The target is mevalonate-3-phosphate 5-kinase from Thermoplasmatales. Its binding site is a mostly helical surface where hydrophobic side chains lie among charged ones, many of them acidic.

Target sequence: MNSRIMFIGGVPGVGKTSISGYIARNTDIDIVLSSDYLREFLRPFAPQESHLETSVYDAWKFYGDMSDDNIIRGYLDQARPIMGGINRVIARALANGEDLIIESLYFVPDMMDEMVLKNAFLAYVYIDDPDLHRSRLEDRINYTHRNSPGSRLAAHLKEYRTIMDYSMDMARGRGIGLYSTDDYALARQRLLDDFRKFVDRR

The binder is a nanobody (VHH) of 118 residues, with the starting sequence: QVQLVESGGGLVQPGGSLRLSCAASGFDVGFSRMTWVRQAPGKGPEWIAVIFGGTTKDRTDSTKGRFTISRDNAKNTLYLQMTSLKPEDTALYYCAKLKFKSDEIEYRGPGTQVTVSS

Predicted complex (target, then binder):
Amino acid sequence: MNSRIMFIGGVPGVGKTSISGYIARNTDIDIVLSSDYLREFLRPFAPQESHLETSVYDAWKFYGDMSDDNIIRGYLDQARPIMGGINRVIARALANGEDLIIESLYFVPDMMDEMVLKNAFLAYVYIDDPDLHRSRLEDRINYTHRNSPGSRLAAHLKEYRTIMDYSMDMARGRGIGLYSTDDYALARQRLLDDFRKFVDRR
Amino acid sequence: QVQLVESGGGLVQPGGSLRLSCAASGFDVGFSRMTWVRQAPGKGPEWIAVIFGGTTKDRTDSTKGRFTISRDNAKNTLYLQMTSLKPEDTALYYCAKLKFKSDEIEYRGPGTQVTVSS
């Protein structure tokens, strides 16, 4: 029995957490891992050059003035240790015949091992409309951030959209599926259907 | 510290082939938009091709089909494979890292001279 592995990438506010829950319920996959908690776990152990002690939207500050390129450099610094860990987690699941959903801010195709690229269903979720993206960040209430105002995340929309645009270009170059969540119900159904096709063809 | 160092240039006869290399340090070529540019004496810069995320795009018709941009991420090195060389290909060739979603050069190397002549 082959492992059913889904790896969903996306920035905050695009709905990747909700979609991963929807997929889990509709496939009976029990294990869903979030990079938000993997990031927190790794912070005390990560190399200094990863800058994991800093929020992703501030990591550009290590390189000078705010720019798309410095935002991307800071993101990639943080991505290295986390993507290394994700590669190992997926390798374990594949070796043990285990099913797994990972949803992650850190989604860098050229940091994925070949066995991940071949054997996991890869998807990147995004929001086309920047005003909708801002709205979803502002309206965001989740159980881990009940006391944190969503307007603080929305103040960093520029950084998140730069990371999103970069990740989409990288994914497009690898033929990884891109899924707009502007229509959330359509997006989650497309993802579920495509994941089932991927699993069935193996 | 970002550094780009080109090599592999030289004198070659018309119809010949050459492979240029660009060794990068201080950043990863595999995660960046990378390009080769050439500049002949008395002419403006000419953009040859761009590579990013497994995709390449030719930028100049005169080299399309003859020149191929590629990279080796393990060696952090960018390449330009040149074939069917012509005297008008004589130029200084340099590699560059572009800013994201822009044709603006962020970093460039000093270049390597290619001379195509009998």

All structures and changes in binding described here are computed, and none is measured. Each mutant is made from the running best, initially the starting design, and compared with it.

The first mutant carries R33Y in CDR1, where the binder's arginine has no stable contact with the target. Basically, R33Y pushes predicted binding upward. The new tyrosine forms a hydrogen bond with target D169. Although arginine might seem the natural partner for an aspartate, the more rigid tyrosine probably holds its donor group in a better position. R33Y is carried forward.

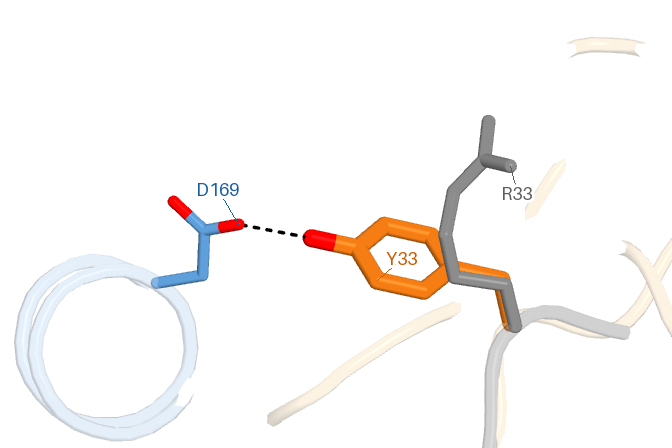
Binder mutation R33Y is shown with target D169, with the old side chain in gray, the new one in orange and the target in blue. These views use one predicted model apiece and draw its polar contacts as dashes; only those that persist from model to model count as bonds in the text.

In CDR2, F52L replaces a phenylalanine that rests against target Y166, D169 and M170. What F52L does, basically, is reduce predicted binding. The leucine makes no lasting contact with the target, and a new hydrogen bond from binder N73 to target D110 does not make up the difference. Leucine is hydrophobic too, but it seems to lack the reach and flat face needed to cover this stretch of helix. The binder keeps F52.

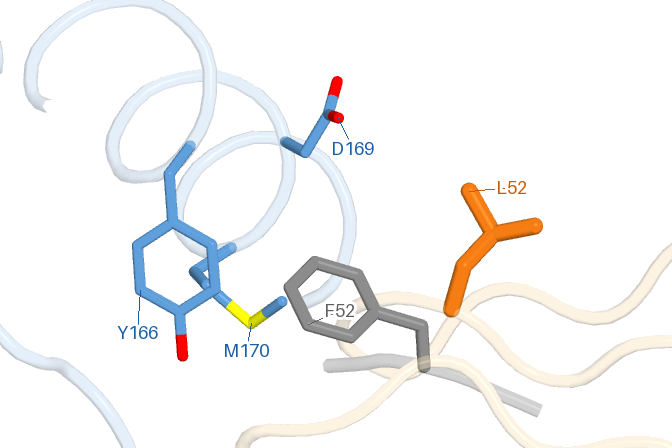
F52L is shown beside target Y166, D169 and M170.

F100T alters CDR3, where the phenylalanine lies against target D68, I72, D165 and Y166 and makes a backbone hydrogen bond to target D69. Carrying F100T, the binder is predicted to form an interaction with the target that is far weaker than that of the running best. The mutant cannot be placed reliably on the target, so its contacts are unknown. A small, polar threonine probably cannot span the helical segments that the ring bridges, and the mutation is dropped.

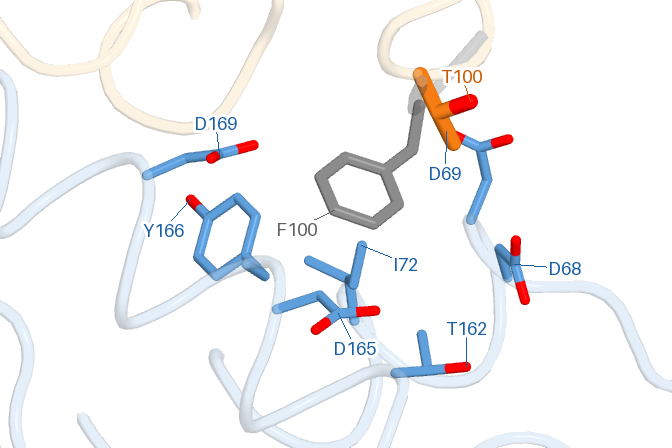
F100T is overlaid on the earlier design's pose, among target D68, D69, I72, T162, D165, Y166 and D169.

F100H puts a histidine in place of the same phenyl ring, next to target I72 and Y166. Against the target, the F100H variant is predicted to perform far worse than the running best. Again, no dependable bound arrangement emerges. Histidine is aromatic but smaller and more polar than phenylalanine, which suggests that a flat ring alone is not enough here. F100 stays in the binder.

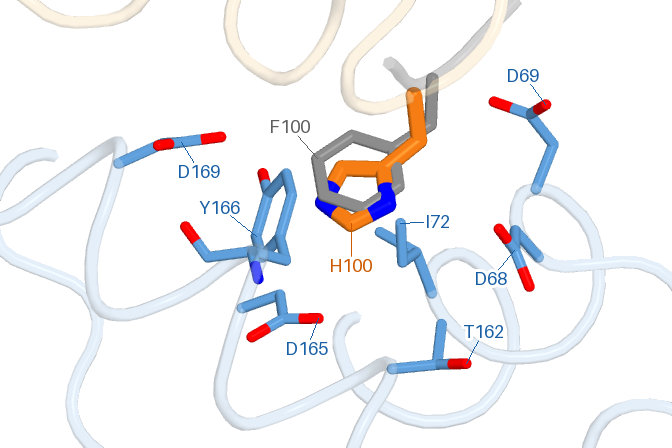
F100H is shown among target D68, D69, I72, T162, D165, Y166 and D169.

F31N changes a CDR1 residue that nestles against target L76, V108, D110, M111 and M170, with a backbone hydrogen bond to target Y166. Basically, F31N pushes modelled binding sharply downward. Asparagine retains only the contact with target L76 and the backbone bond. Elsewhere, binder Y33 gains contact with target M170, but binder F52 loses target Y166 and D169, and binder K97 loses its salt bridge to target D69. A polar amide probably suits this largely hydrophobic patch poorly and unsettles the wider interface. The mutation is not kept.

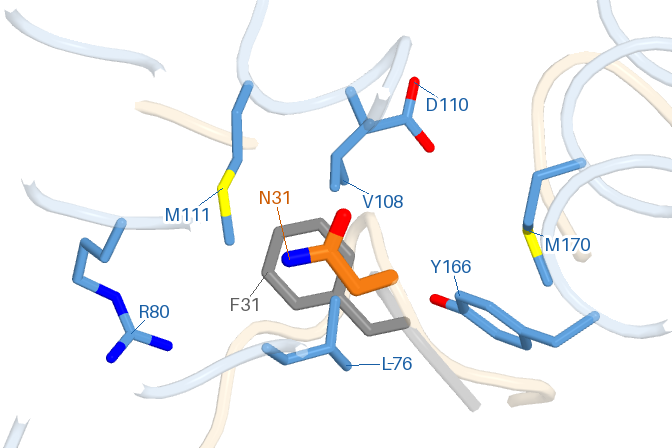
F31N is shown with target L76, R80, V108, D110, M111, Y166 and M170.

F31G removes the side chain altogether from the same patch around target L76 and M111. What F31G does is reduce expected binding. The backbone hydrogen bond to target Y166 survives, but the ring's packing is gone and binder F100 loses touch with target D68. Binder T55 gains a hydrogen bond to the backbone of target G173, and binder E106 meets target D69. The penalty is milder than with asparagine, so leaving the patch uncovered may cost less than pressing a polar group into it. The binder retains F31.

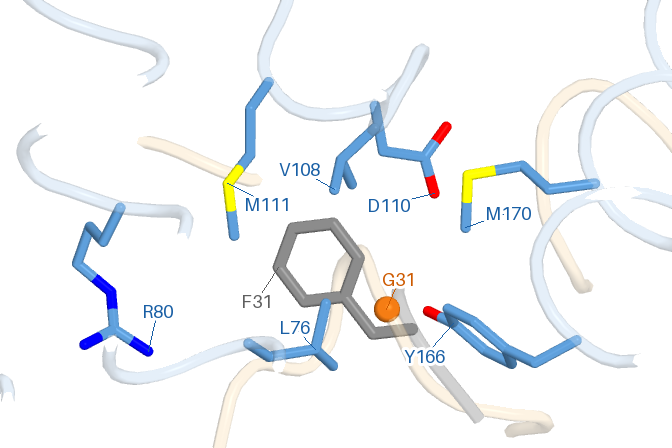
F31G is shown with target L76, R80, V108, D110, M111, Y166 and M170.

G26W places a tryptophan in CDR1, where glycine only grazes target R73. Carrying G26W, the binder forms a modelled interaction that roughly matches that of the running best. The new residue makes a backbone hydrogen bond to target R73. Such a bond needs no particular side chain, and the large ring appears to be tolerated without finding a surface to cover. G26W is not adopted.

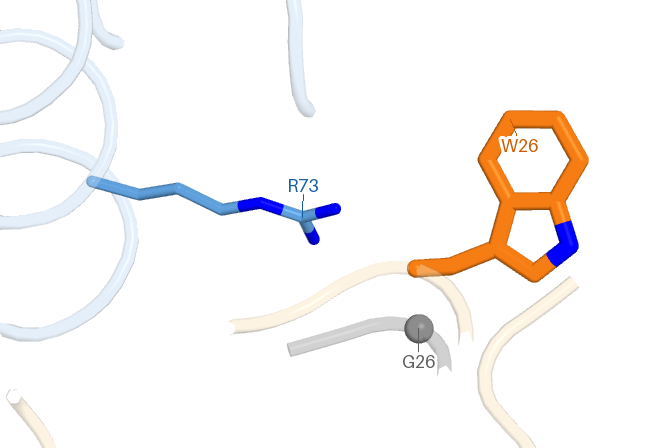
G26W is shown next to target R73.

G54N replaces a CDR2 glycine that lightly brushes target G173. Against the target, the G54N variant is predicted to perform better than the running best. Asparagine makes only glancing contact with target G173 and R174, while binder E106 settles against target D69. These small changes do not clearly explain the gain. G54N joins R33Y in the running best.

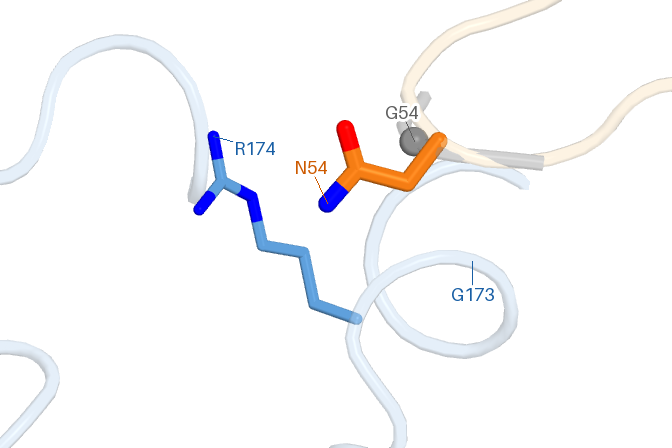
G54N is shown near target G173 and R174.

F31Y adds a hydroxyl to the binder ring that sits against target L76, V108, D110, M111 and M170. Basically, F31Y pushes predicted binding steeply downward. Tyrosine keeps target L76, M111 and the backbone bond to target Y166, but loses the rest of the patch. Binder Y33 takes over from F52 in touching target Y166, and binder N54 leans on target R174. The likely reason is that the patch has neither room nor a good partner for the hydroxyl, in keeping with its poor tolerance of asparagine. The mutation is discarded.

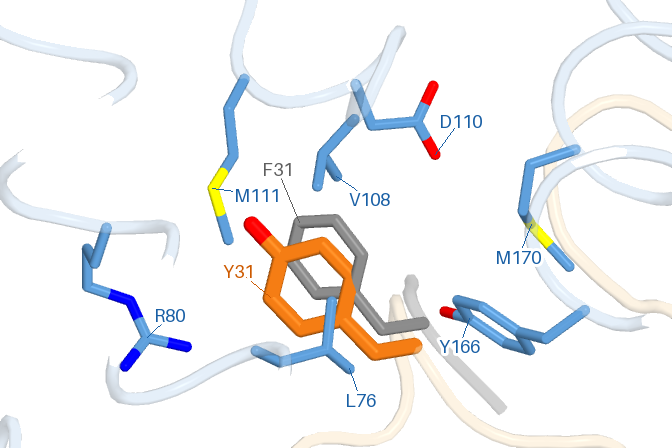
F31Y is shown with target L76, R80, V108, D110, M111, Y166 and M170.

S32V changes a CDR1 serine that has no persistent contact with the target. What S32V does, basically, is boost computed binding. Valine does not engage the target either, and packing is lost between binder K101 and target D165 and between binder E106 and target D69. The contacts offer no clear explanation, although a β-branched residue might steady the loop between binder F31 and Y33. The running best becomes S32V/R33Y/G54N.

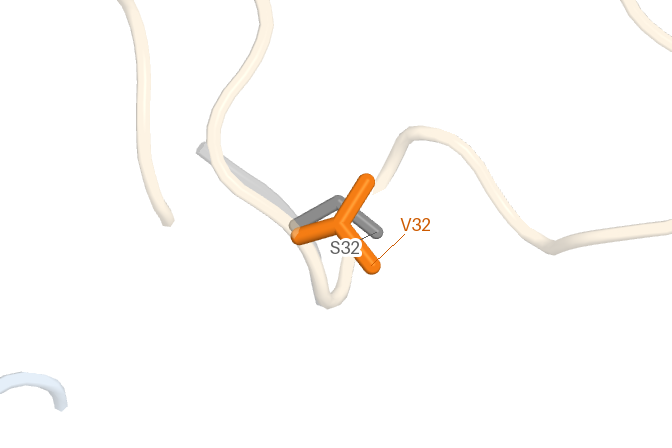
S32V is shown on the binder, with no target residue close enough to be drawn.

G30Q gives a side chain to a CDR1 position that just skims target D110. Carrying G30Q, the binder is expected to form an interaction about as strong as that of the running best. Glutamine lies against target D110 and hydrogen-bonds to its backbone, while binder F31 loses contact with target M170. The new bond may be offset by that loss or by the cost of ordering a flexible side chain. The binder keeps G30.

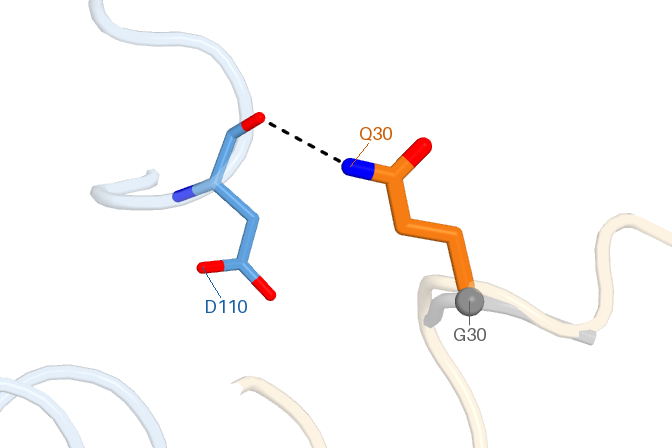
G30Q is shown beside target D110.

D28S replaces the CDR1 aspartate that forms a salt bridge with target R80. Against the target, the D28S variant is predicted to perform worse than the running best. Serine holds no regular contact with the target, although binder K101 regains its packing against target D165. A short, neutral side chain presumably cannot stand in for the charge pair, and D28 is retained.

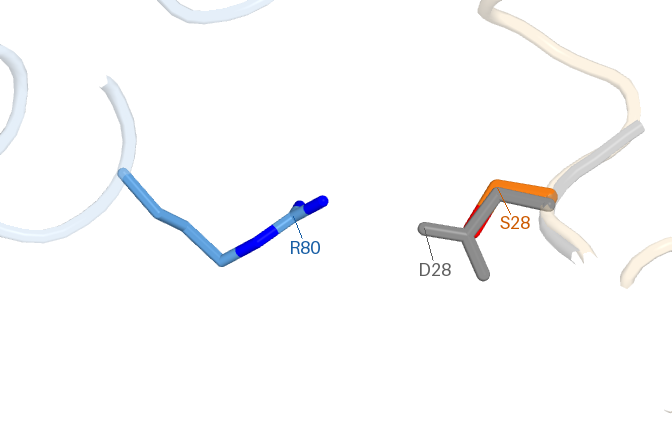
D28S is shown with target R80.

F100R introduces a positive charge where the binder's phenylalanine touches target I72 and Y166 and the acidic target residues D68 and D165. Basically, F100R pushes expected binding far downward. The mutant's position on the target is too uncertain to assign contacts. Taken with threonine and histidine, this suggests that the position needs a large nonpolar ring despite the surrounding aspartates. The running best is unchanged.

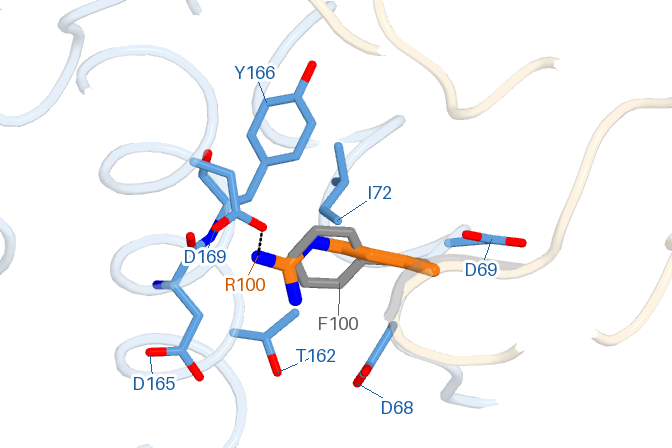
F100R is shown among target D68, D69, I72, T162, D165, Y166 and D169.

Y33R restores the starting arginine in place of the binder tyrosine that hydrogen-bonds to target D169. What Y33R does is greatly reduce predicted binding. Arginine again finds no stable partner. The reversal supports a role for the tyrosine's hydrogen bond and indicates that S32V and G54N cannot substitute for this residue. Y33 stays.

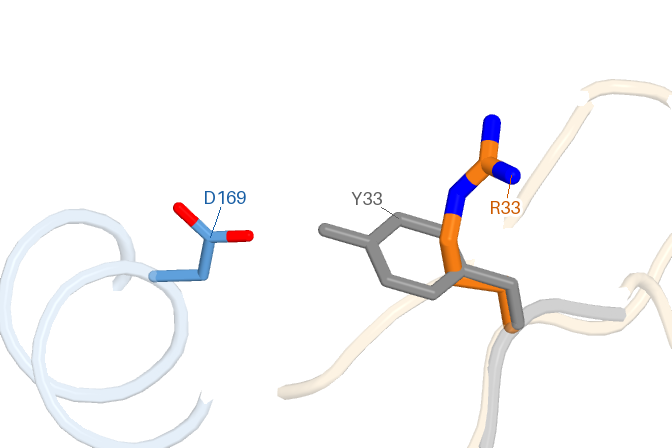
Y33R is shown next to target D169.

K99R exchanges one basic residue for another in CDR3, where lysine is in only marginal contact with target D69. Carrying K99R, the binder forms a computed interaction on a par with that of the running best. Arginine also stays at the fringe of target D69, probably because the swap preserves the charge at a position that is scarcely engaged. K99R is not carried forward.

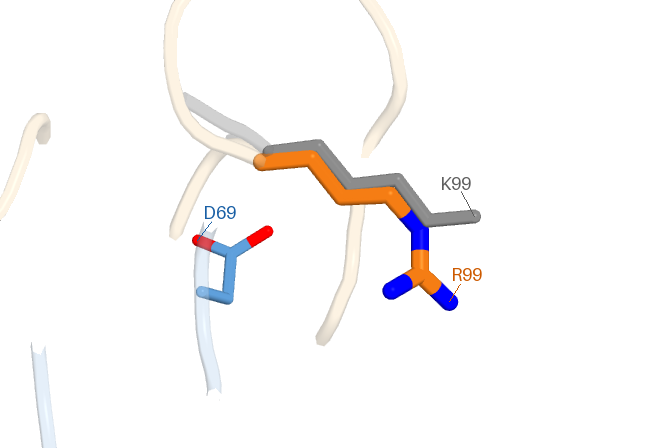
K99R is shown near target D69.

The best design overall is S32V/R33Y/G54N, which is predicted to bind far better than the starting design and has a confidently modelled interface.

Its sequence is: QVQLVESGGGLVQPGGSLRLSCAASGFDVGFVYMTWVRQAPGKGPEWIAVIFGNTTKDRTDSTKGRFTISRDNAKNTLYLQMTSLKPEDTALYYCAKLKFKSDEIEYRGPGTQVTVSS

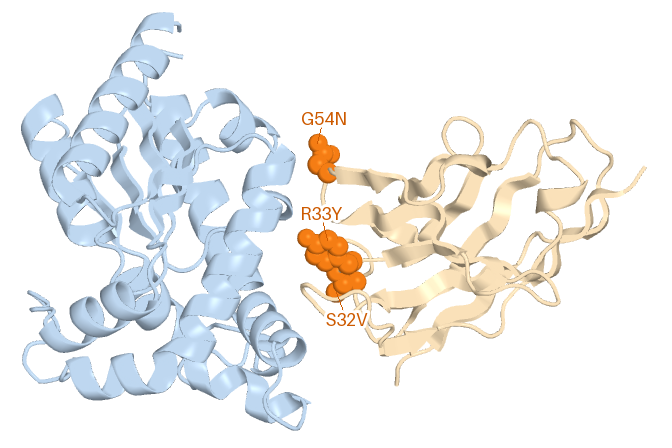
The whole final complex is shown with the target in pale blue, the binder in pale orange and the side chains of S32V/R33Y/G54N as orange spheres.

For this target, the predictions favor a binder built around phenylalanines from all three CDRs. Binder F31 covers the patch formed by target L76, V108, D110, M111 and M170. Binder F52 lies along target Y166, D169 and M170, and binder F100 bridges from target D68 and I72 to target D165 and Y166. Around this core, the predictions favor a tyrosine at binder position 33 to hydrogen-bond with target D169 and an aspartate at position 28 to pair with target R80. Binder K97 forms a salt bridge with target D69, although no mutant tests its value. Valine at binder position 32 and asparagine at 54 are also favored, for reasons the contacts leave open.

The changes most to be avoided are polar or charged replacements for binder F100, polar groups at F31, even a single added hydroxyl, and arginine at position 33. Shrinking binder F31 to glycine or F52 to leucine also lowers predicted binding, as does exchanging D28 for serine. The larger side chains tried at the binder's peripheral positions 26, 30 and 99 leave predicted binding about the same, even where they add a hydrogen bond.